Q: What is the starting design, and how does it sit on its target?

The target is a bacterial translation initiation factor, or possibly one domain of it: MVRVGLESKGRGGKKVSVITGLPLSDTEFDTLTTKLKRTCGTGGTHKDGQIEIQGDHREKLMAELQKLGYKPKKTGG

The starting binder is a nanobody: DVQLVESGGGSVQAGGSLRLSCAASGRTSSIKVMAWFRQAPGKEREFVVAIRLFFGSASYADSVKGRFTISVDNAKDTVYLQMNSLKPEDTAVYYCAASKLIYLTGGDFDYWGLGTQVTVSS

Predicted structure:
Amino acid sequence: MVRVGLESKGRGGKKVSVITGLPLSDTEFDTLTTKLKRTCGTGGTHKDGQIEIQGDHREKLMAELQKLGYKPKKTGG
Amino acid sequence: DVQLVESGGGSVQAGGSLRLSCAASGRTSSIKVMAWFRQAPGKEREFVVAIRLFFGSASYADSVKGRFTISVDNAKDTVYLQMNSLKPEDTAVYYCAASKLIYLTGGDFDYWGLGTQVTVSS
């Protein structure tokens, strides 16, 4: 199950959008993370099978994942 | 809608090679995965290989690894299956399939071709 959630990180409580449940290789994570950063116009990274995108971009992330052929579920927030 | 047309089937001796093509037409921008399945007489249809078009990554059945290679045209509307070191056990009707979802699973593809016969003689 691919999930798109929201977390608060750091001392300032900055919002980070988090995508979990993606069964990808490291190279595939690099490809997808790069695409999603460009779509949202912000920074991001992937680690431990999760993608993190700076800010609350859950709606854009949901739409982009659906375009790629996933059935994501929005969580958190 | 999407139509898939296979070509390149035929008869070869064991040890030979064939290259199959699958041309997609119609609303092809919706396709996320293209795959090959095969069915021998009296047997259930089996997965051969699939490729996720966005990533360019492929997954092969163990029985064909190292012998078969899937590739994609630059336009992404045509896939090829290079079949080397063919064995009589590879004799089957080969079907092209496509999915609107990015998952690599057998049997639940949205679109299917009519198939092309491959016959490998000993």
């Amino acid at each position: 199950m691919v999930r798109v959630g929201l977390e608060s990180k750091g001392r300032g409580g900055k919002k980070v959008s988090v995508i979990t449940g993606l069964p990808l290789s490291d190279t595939e994570f690099d490809t997808l993370t790069t695409k999603l950063k460009r779509t949202c116009g912000t920074g991001g990274t992937h680690k431990d099978g999760q993608i993190e995108i700076q800010g609350d971009h859950r709606e854009k992330l949901m739409a982009e994942l659906q375009k790629l052929g996933y059935k994501p579920k929005k969580t958190g927030g | 809608d999407v139509q898939l047309v296979e070509s390149g089937g035929g008869s070869v001796q064991a040890g030979g090679s064939l290259r199959l093509s699958c041309a997609a037409s119609g609303r092809t921008s919706s396709i996320k995965v293209m795959a090959w399945f095969r069915q021998a007489p009296g047997k259930e249809r089996e997965f051969v290989v699939a490729i996720r078009l966005f990533f360019g990554s492929a997954s092969y059945a163990d029985s064909v690894k190292g012998r078969f290679t899937i590739s994609v045209d630059n336009a992404k509307d045509t896939v090829y299956l290079q079949m080397n070191s063919l064995k009589p056990e590879d004799t089957a009707v080969y079907y092209c399939a496509a999915s609107k979802l990015i998952y690599l699973t057998g049997g639940d593809f949205d679109y299917w071709g009519l198939g092309t016969q491959v016959t490998v003689s000993s």

A: The structures and outcomes here are all computed predictions, not measurements. Numbering is sequential along each chain, with no antibody scheme.

The binder's CDR2 lies against a helical surface. F54 and F55 share a largely nonpolar patch, while R52 and S57 meet the target's E28. From CDR1, K32 hydrogen-bonds to the backbone of target K67 and rests on L68. In CDR3, L101, I102 and Y103 follow the target from L68 into the loop running from G69 to K71.

Q: What happens with F54A, S57G and L101A? F54 lies against the target's T31, L32, K35 and L68, S57 hydrogen-bonds to E28, and L101 leans on K71.

A: Predicted affinity is far lower, and no reliable pose emerges. The smaller residues probably give up both packing and a hydrogen bond, though their effects cannot be separated.

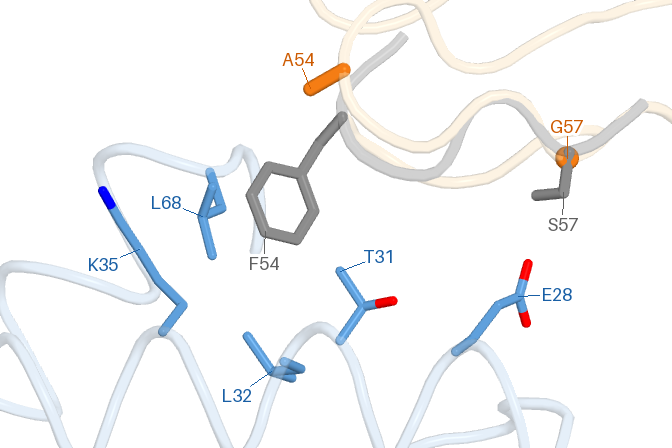
F54A and S57G, overlaid on the earlier pose near target E28, T31, L32, K35 and L68, with old side chains gray, new ones orange and target residues blue. These views use one predicted model apiece and draw its polar contacts as dashes; the description keeps to bonds found in a majority of the models.

Q: What about R52K with S57D? R52 forms a salt bridge with target E28, which S57 also hydrogen-bonds to.

A: The pair is predicted to destabilize the complex greatly, leaving the pose uncertain. Lysine keeps the charge but lacks arginine's forked tip, and aspartate may repel E28.

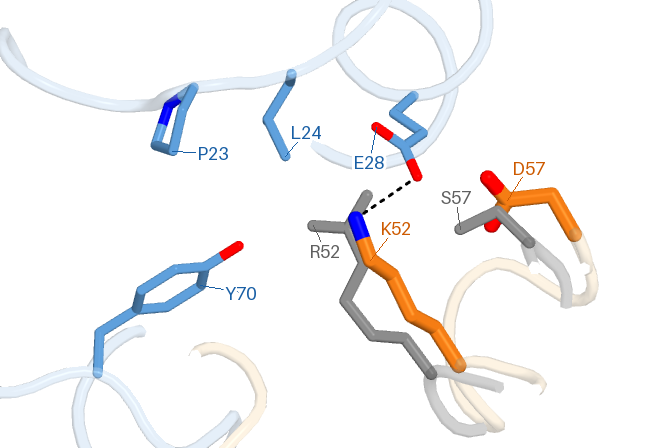
R52K and S57D near target P23, L24, E28 and Y70.

Q: And R52N, F55N and Y103A? R52 pairs with target E28, F55 covers L24, E28, T31 and L32, and Y103 touches Y70 and hydrogen-bonds to the K71 backbone.

A: The modelled interaction gets much weaker, with no dependable placement. Losing a positive charge and two aromatic rings together offers several possible causes.

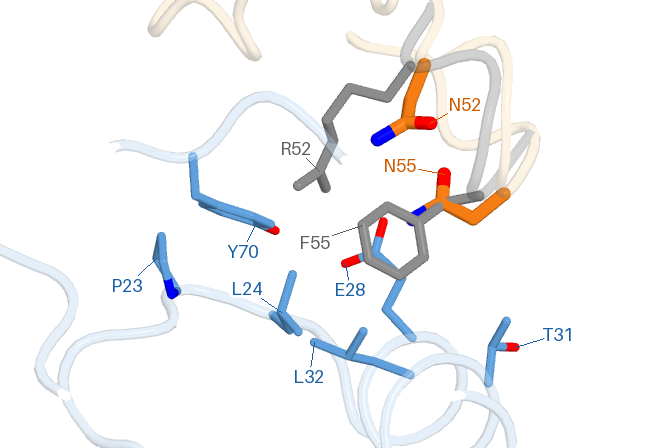
F55N and R52N, overlaid on the earlier pose near target P23, L24, E28, T31, L32 and Y70.

Q: How do I102M and D108P fare? I102 touches target L68, G69 and Y70, with a backbone-to-backbone hydrogen bond to G69. D108 has no consistent contact.

A: Predicted affinity is higher, and this variant becomes the template, the base for further mutations. M102 keeps the same contacts, P108 stays off the target, and the binder's S57 now also packs against E28. Flexible methionine may fit better, or proline may stiffen CDR3, but neither is tested alone.

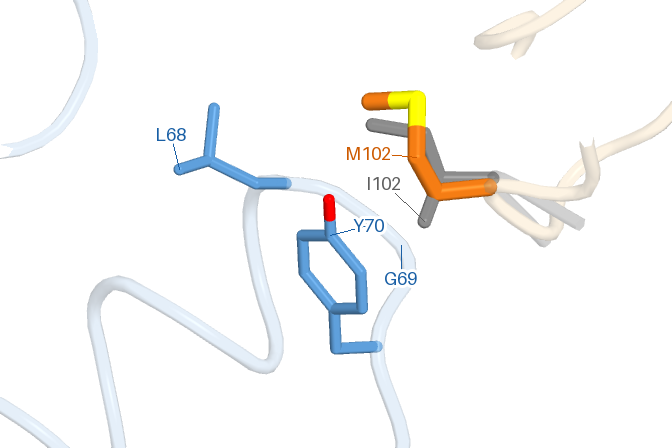
I102M beside target L68, G69 and Y70.

Q: What of K32G, L101N and L104Y? The binder's K32 bonds to the target's K67 backbone and touches L68 and G69. L101 rests on K71, and L104 has no regular partner.

A: They are predicted to destabilize the complex severely, and no trustworthy pose remains. Glycine removes the lysine's reach and asparagine makes a nonpolar contact polar, so either could contribute, as could the bulkier tyrosine.

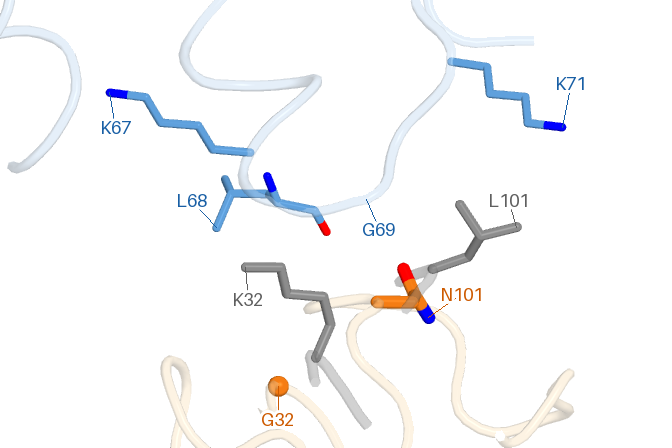
K32G and L101N near target K67, L68, G69 and K71.

Q: What does S57V do alone? The serine both hydrogen-bonds to target E28 and packs against it.

A: Predicted affinity drops sharply. Valine still touches E28, but the hydrogen bond is gone, suggesting that the carboxylate needs a polar partner here.

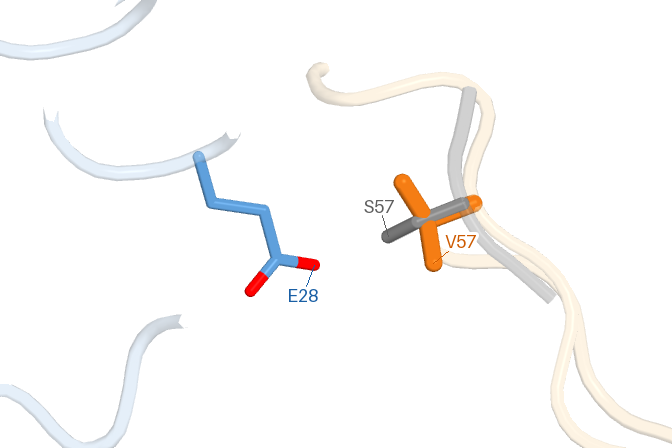
S57V beside target E28.

Q: How about K32G, R52E and K100R? K32 holds the target's K67 backbone, R52 pairs with E28, and K100 only grazes G69.

A: The modelled interaction becomes far weaker, and the binder has no convincing position. Glutamate at 52 would face a like charge on E28, a plausible cause alongside the loss of K32's side chain.

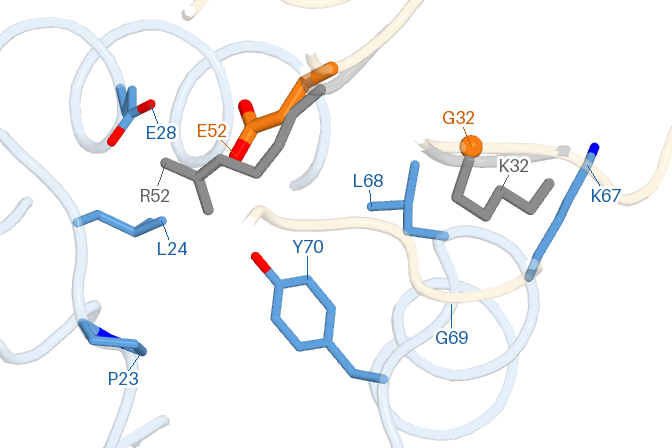
K32G and R52E, overlaid on the earlier pose near target P23, L24, E28, K67, L68, G69 and Y70.

Q: And F55H with L101S? F55 sits on target L24, E28, T31 and L32, and L101 on K71.

A: Predicted affinity is much lower, with the pose unresolved. Both replacements are smaller and more polar, which probably suits these packing sites poorly.

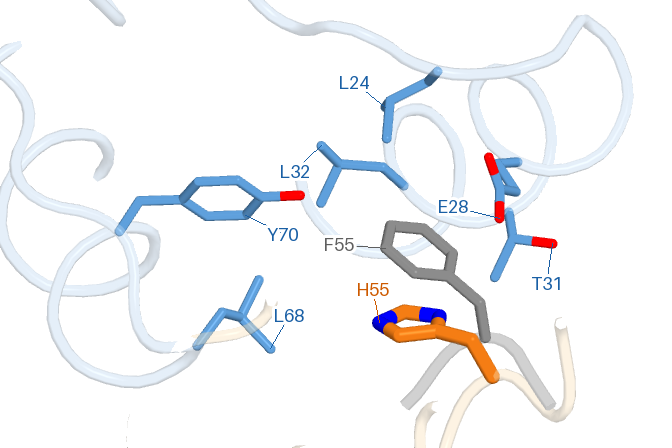
F55H, overlaid on the earlier pose near target L24, E28, T31, L32, L68 and Y70.

Q: What comes of L104Q, where the leucine makes no lasting contact with the target?

A: It is predicted to stabilize the complex and joins the template. Glutamine hydrogen-bonds to the backbone of target P23, so its amide seems to use a polar site that leucine cannot.

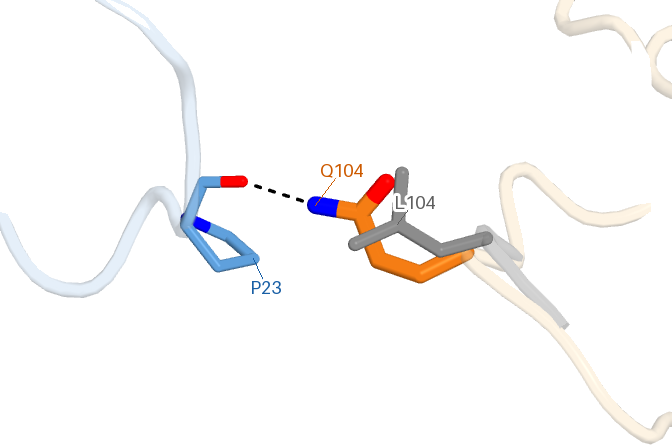
L104Q beside target P23.

Q: What about R52I alone, replacing the arginine that pairs with target E28?

A: The modelled interaction weakens greatly. Isoleucine hardly reaches E28, and the binder's Q104 loses its hydrogen bond to P23. The salt bridge may therefore help position the binder as well as attract it.

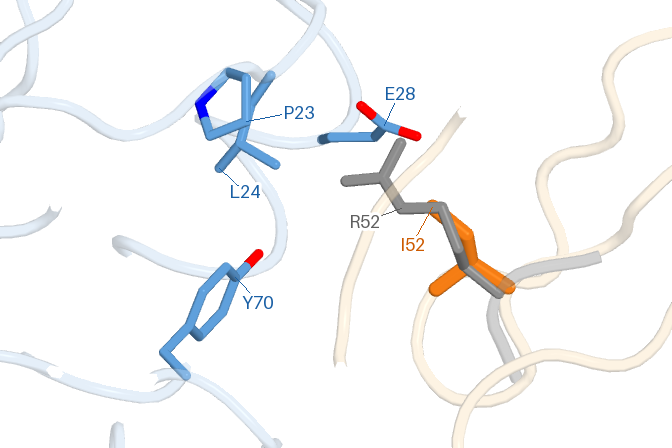
R52I near target P23, L24, E28 and Y70.

Q: How do K100R and F109Y fare? K100 brushes target G69, and F109 has no steady contact.

A: Predicted affinity is essentially unchanged, so the template stays. R100 also just brushes G69 and Y109 finds no partner, consistent with conservative changes outside the main interface.

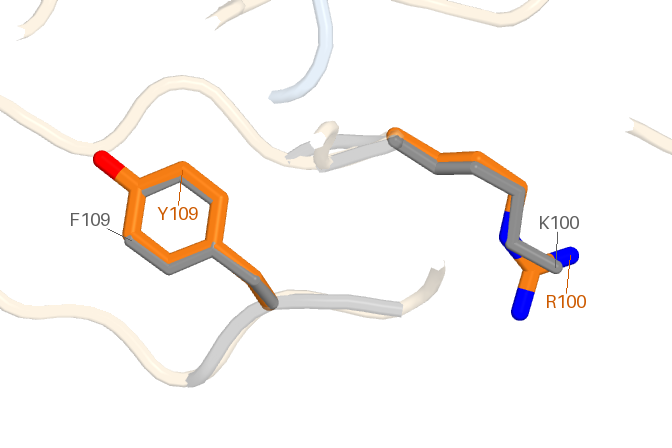
K100R and F109Y, with no target residue close enough to draw.

Q: What does F55T do to the spot that covers target L24, E28, T31 and L32?

A: This single mutation is predicted to destabilize the complex heavily, and no credible pose is found. Threonine is probably too short and polar to cover the two leucines as the ring does.

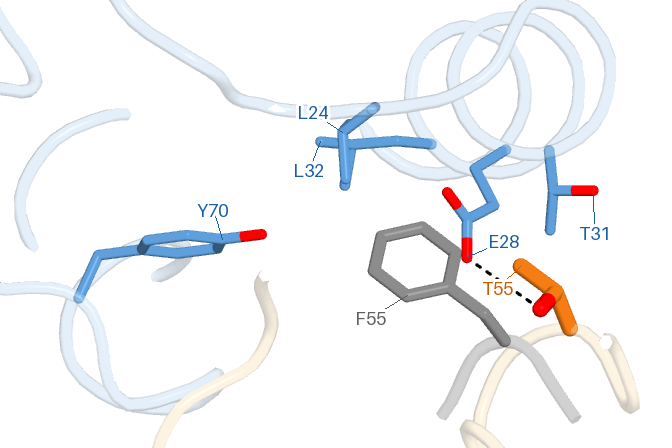
F55T near target L24, E28, T31, L32 and Y70.

Q: And F109Y by itself, at a position with no regular target contact?

A: The modelled interaction stays about the same, and the mutation is not kept. The added hydroxyl gains no contact with the target.

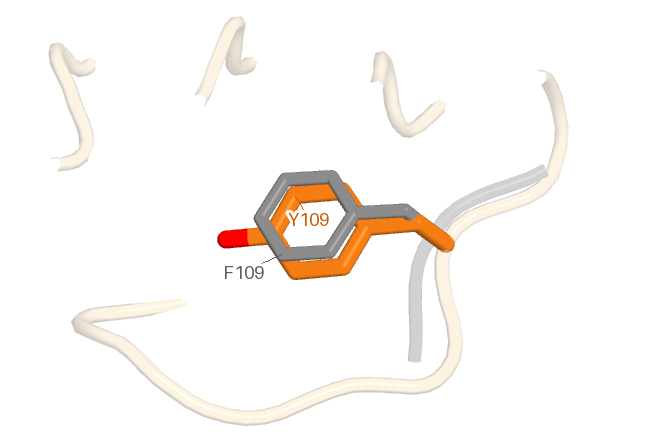
F109Y, with no target residue near enough to show.

Q: What about F54Y with F55W? F54 touches target T31, L32, K35 and L68, while F55 touches L24, E28, T31 and L32.

A: Predicted affinity falls a long way. W55 keeps its predecessor's contacts and adds a hydrogen bond to target Y70, but Y54 retains only L68. The binder's R52 gains a hydrogen bond to the P23 backbone while Q104 loses its own. The larger rings seem to shift the fit, at a cost the new bonds do not repay.

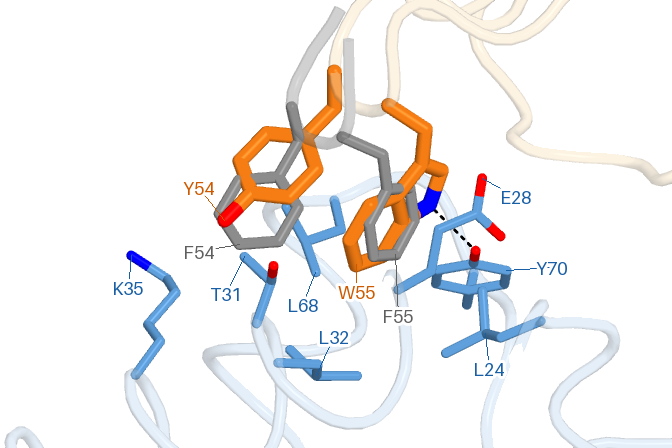
F55W and F54Y near target L24, E28, T31, L32, K35, L68 and Y70.

Q: What of F55M and L101E? F55 lies over the patch around target L24 and L32, and L101 lies along K71.

A: The modelled interaction is much weaker, without a reliable pose. Methionine lacks the flat ring, and glutamate, though it could attract K71, may lose packing against the lysine's carbon chain. Either could be responsible.

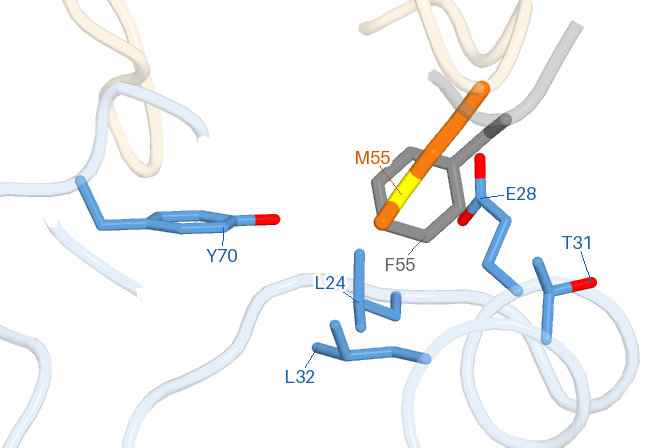
F55M near target L24, E28, T31, L32 and Y70.

Q: How do K100R, Y103L and F109Y do together? K100 skims target G69. In the current template, neither Y103 nor F109 touches the target consistently.

A: The combination is predicted to stabilize the complex, and all three enter the template. R100 still skims G69, and L103 and Y109 make no steady contact. Since the other two together changed little on the same template, Y103L is the likely source, alone or in concert with them. The contacts do not explain why.

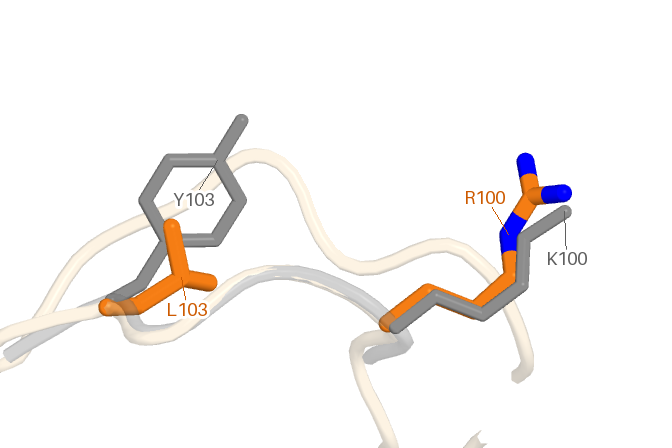
K100R and Y103L, with no target residue within drawing range.

Q: And F54L, L101T and Q104M? F54 rests on target T31, L32, K35 and L68, L101 on K71, and Q104 now packs against P23.

A: Predicted affinity is far lower, and the pose is in doubt. Smaller residues at 54 and 101 may leave gaps, and methionine removes the amide at 104, but none is isolated.

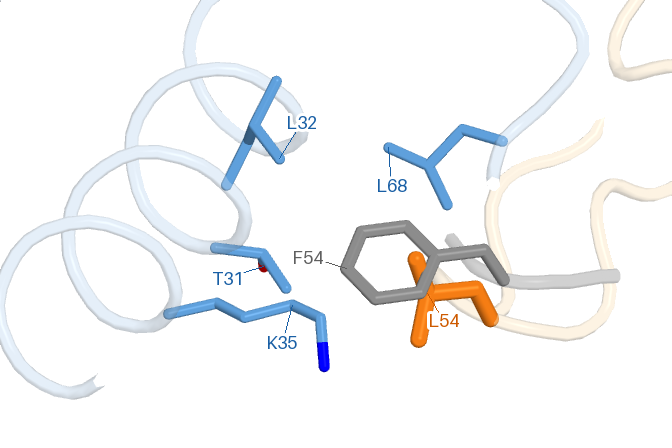
F54L near target T31, L32, K35 and L68.

Q: Which design comes out best overall?

A: The template carrying K100R, I102M, Y103L, L104Q, D108P and F109Y, all in CDR3. It has a confidently modelled interface and much higher predicted affinity than the start.

Its sequence is: DVQLVESGGGSVQAGGSLRLSCAASGRTSSIKVMAWFRQAPGKEREFVVAIRLFFGSASYADSVKGRFTISVDNAKDTVYLQMNSLKPEDTAVYYCAASRLMLQTGGPYDYWGLGTQVTVSS

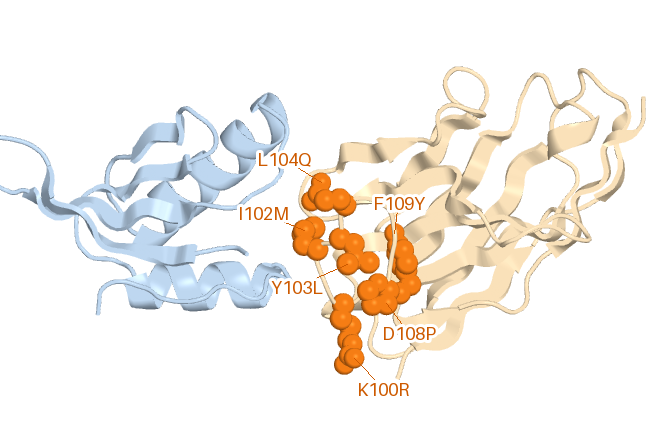
The final complex, with the target pale blue, the binder pale orange and side chains that differ from the start as orange spheres.

Q: What does this target want from a binder?

A: The predictions favor arginine at binder position 52 and serine at 57 to meet target E28, and phenylalanine at 55 over L24 and L32. Single mutations support each. They also favor keeping F54 on the helical surface, K32 at the target's K67 backbone and L101 against K71, though these change only in groups.

In CDR3, they favor a nonpolar residue at 102 with its backbone bonded to target G69, and glutamine at 104 beside P23. Leucine at 103 appears helpful without a steady contact. They disfavor nonpolar or acidic partners for E28, small polar replacements for F55, and enlarging both CDR2 rings at once.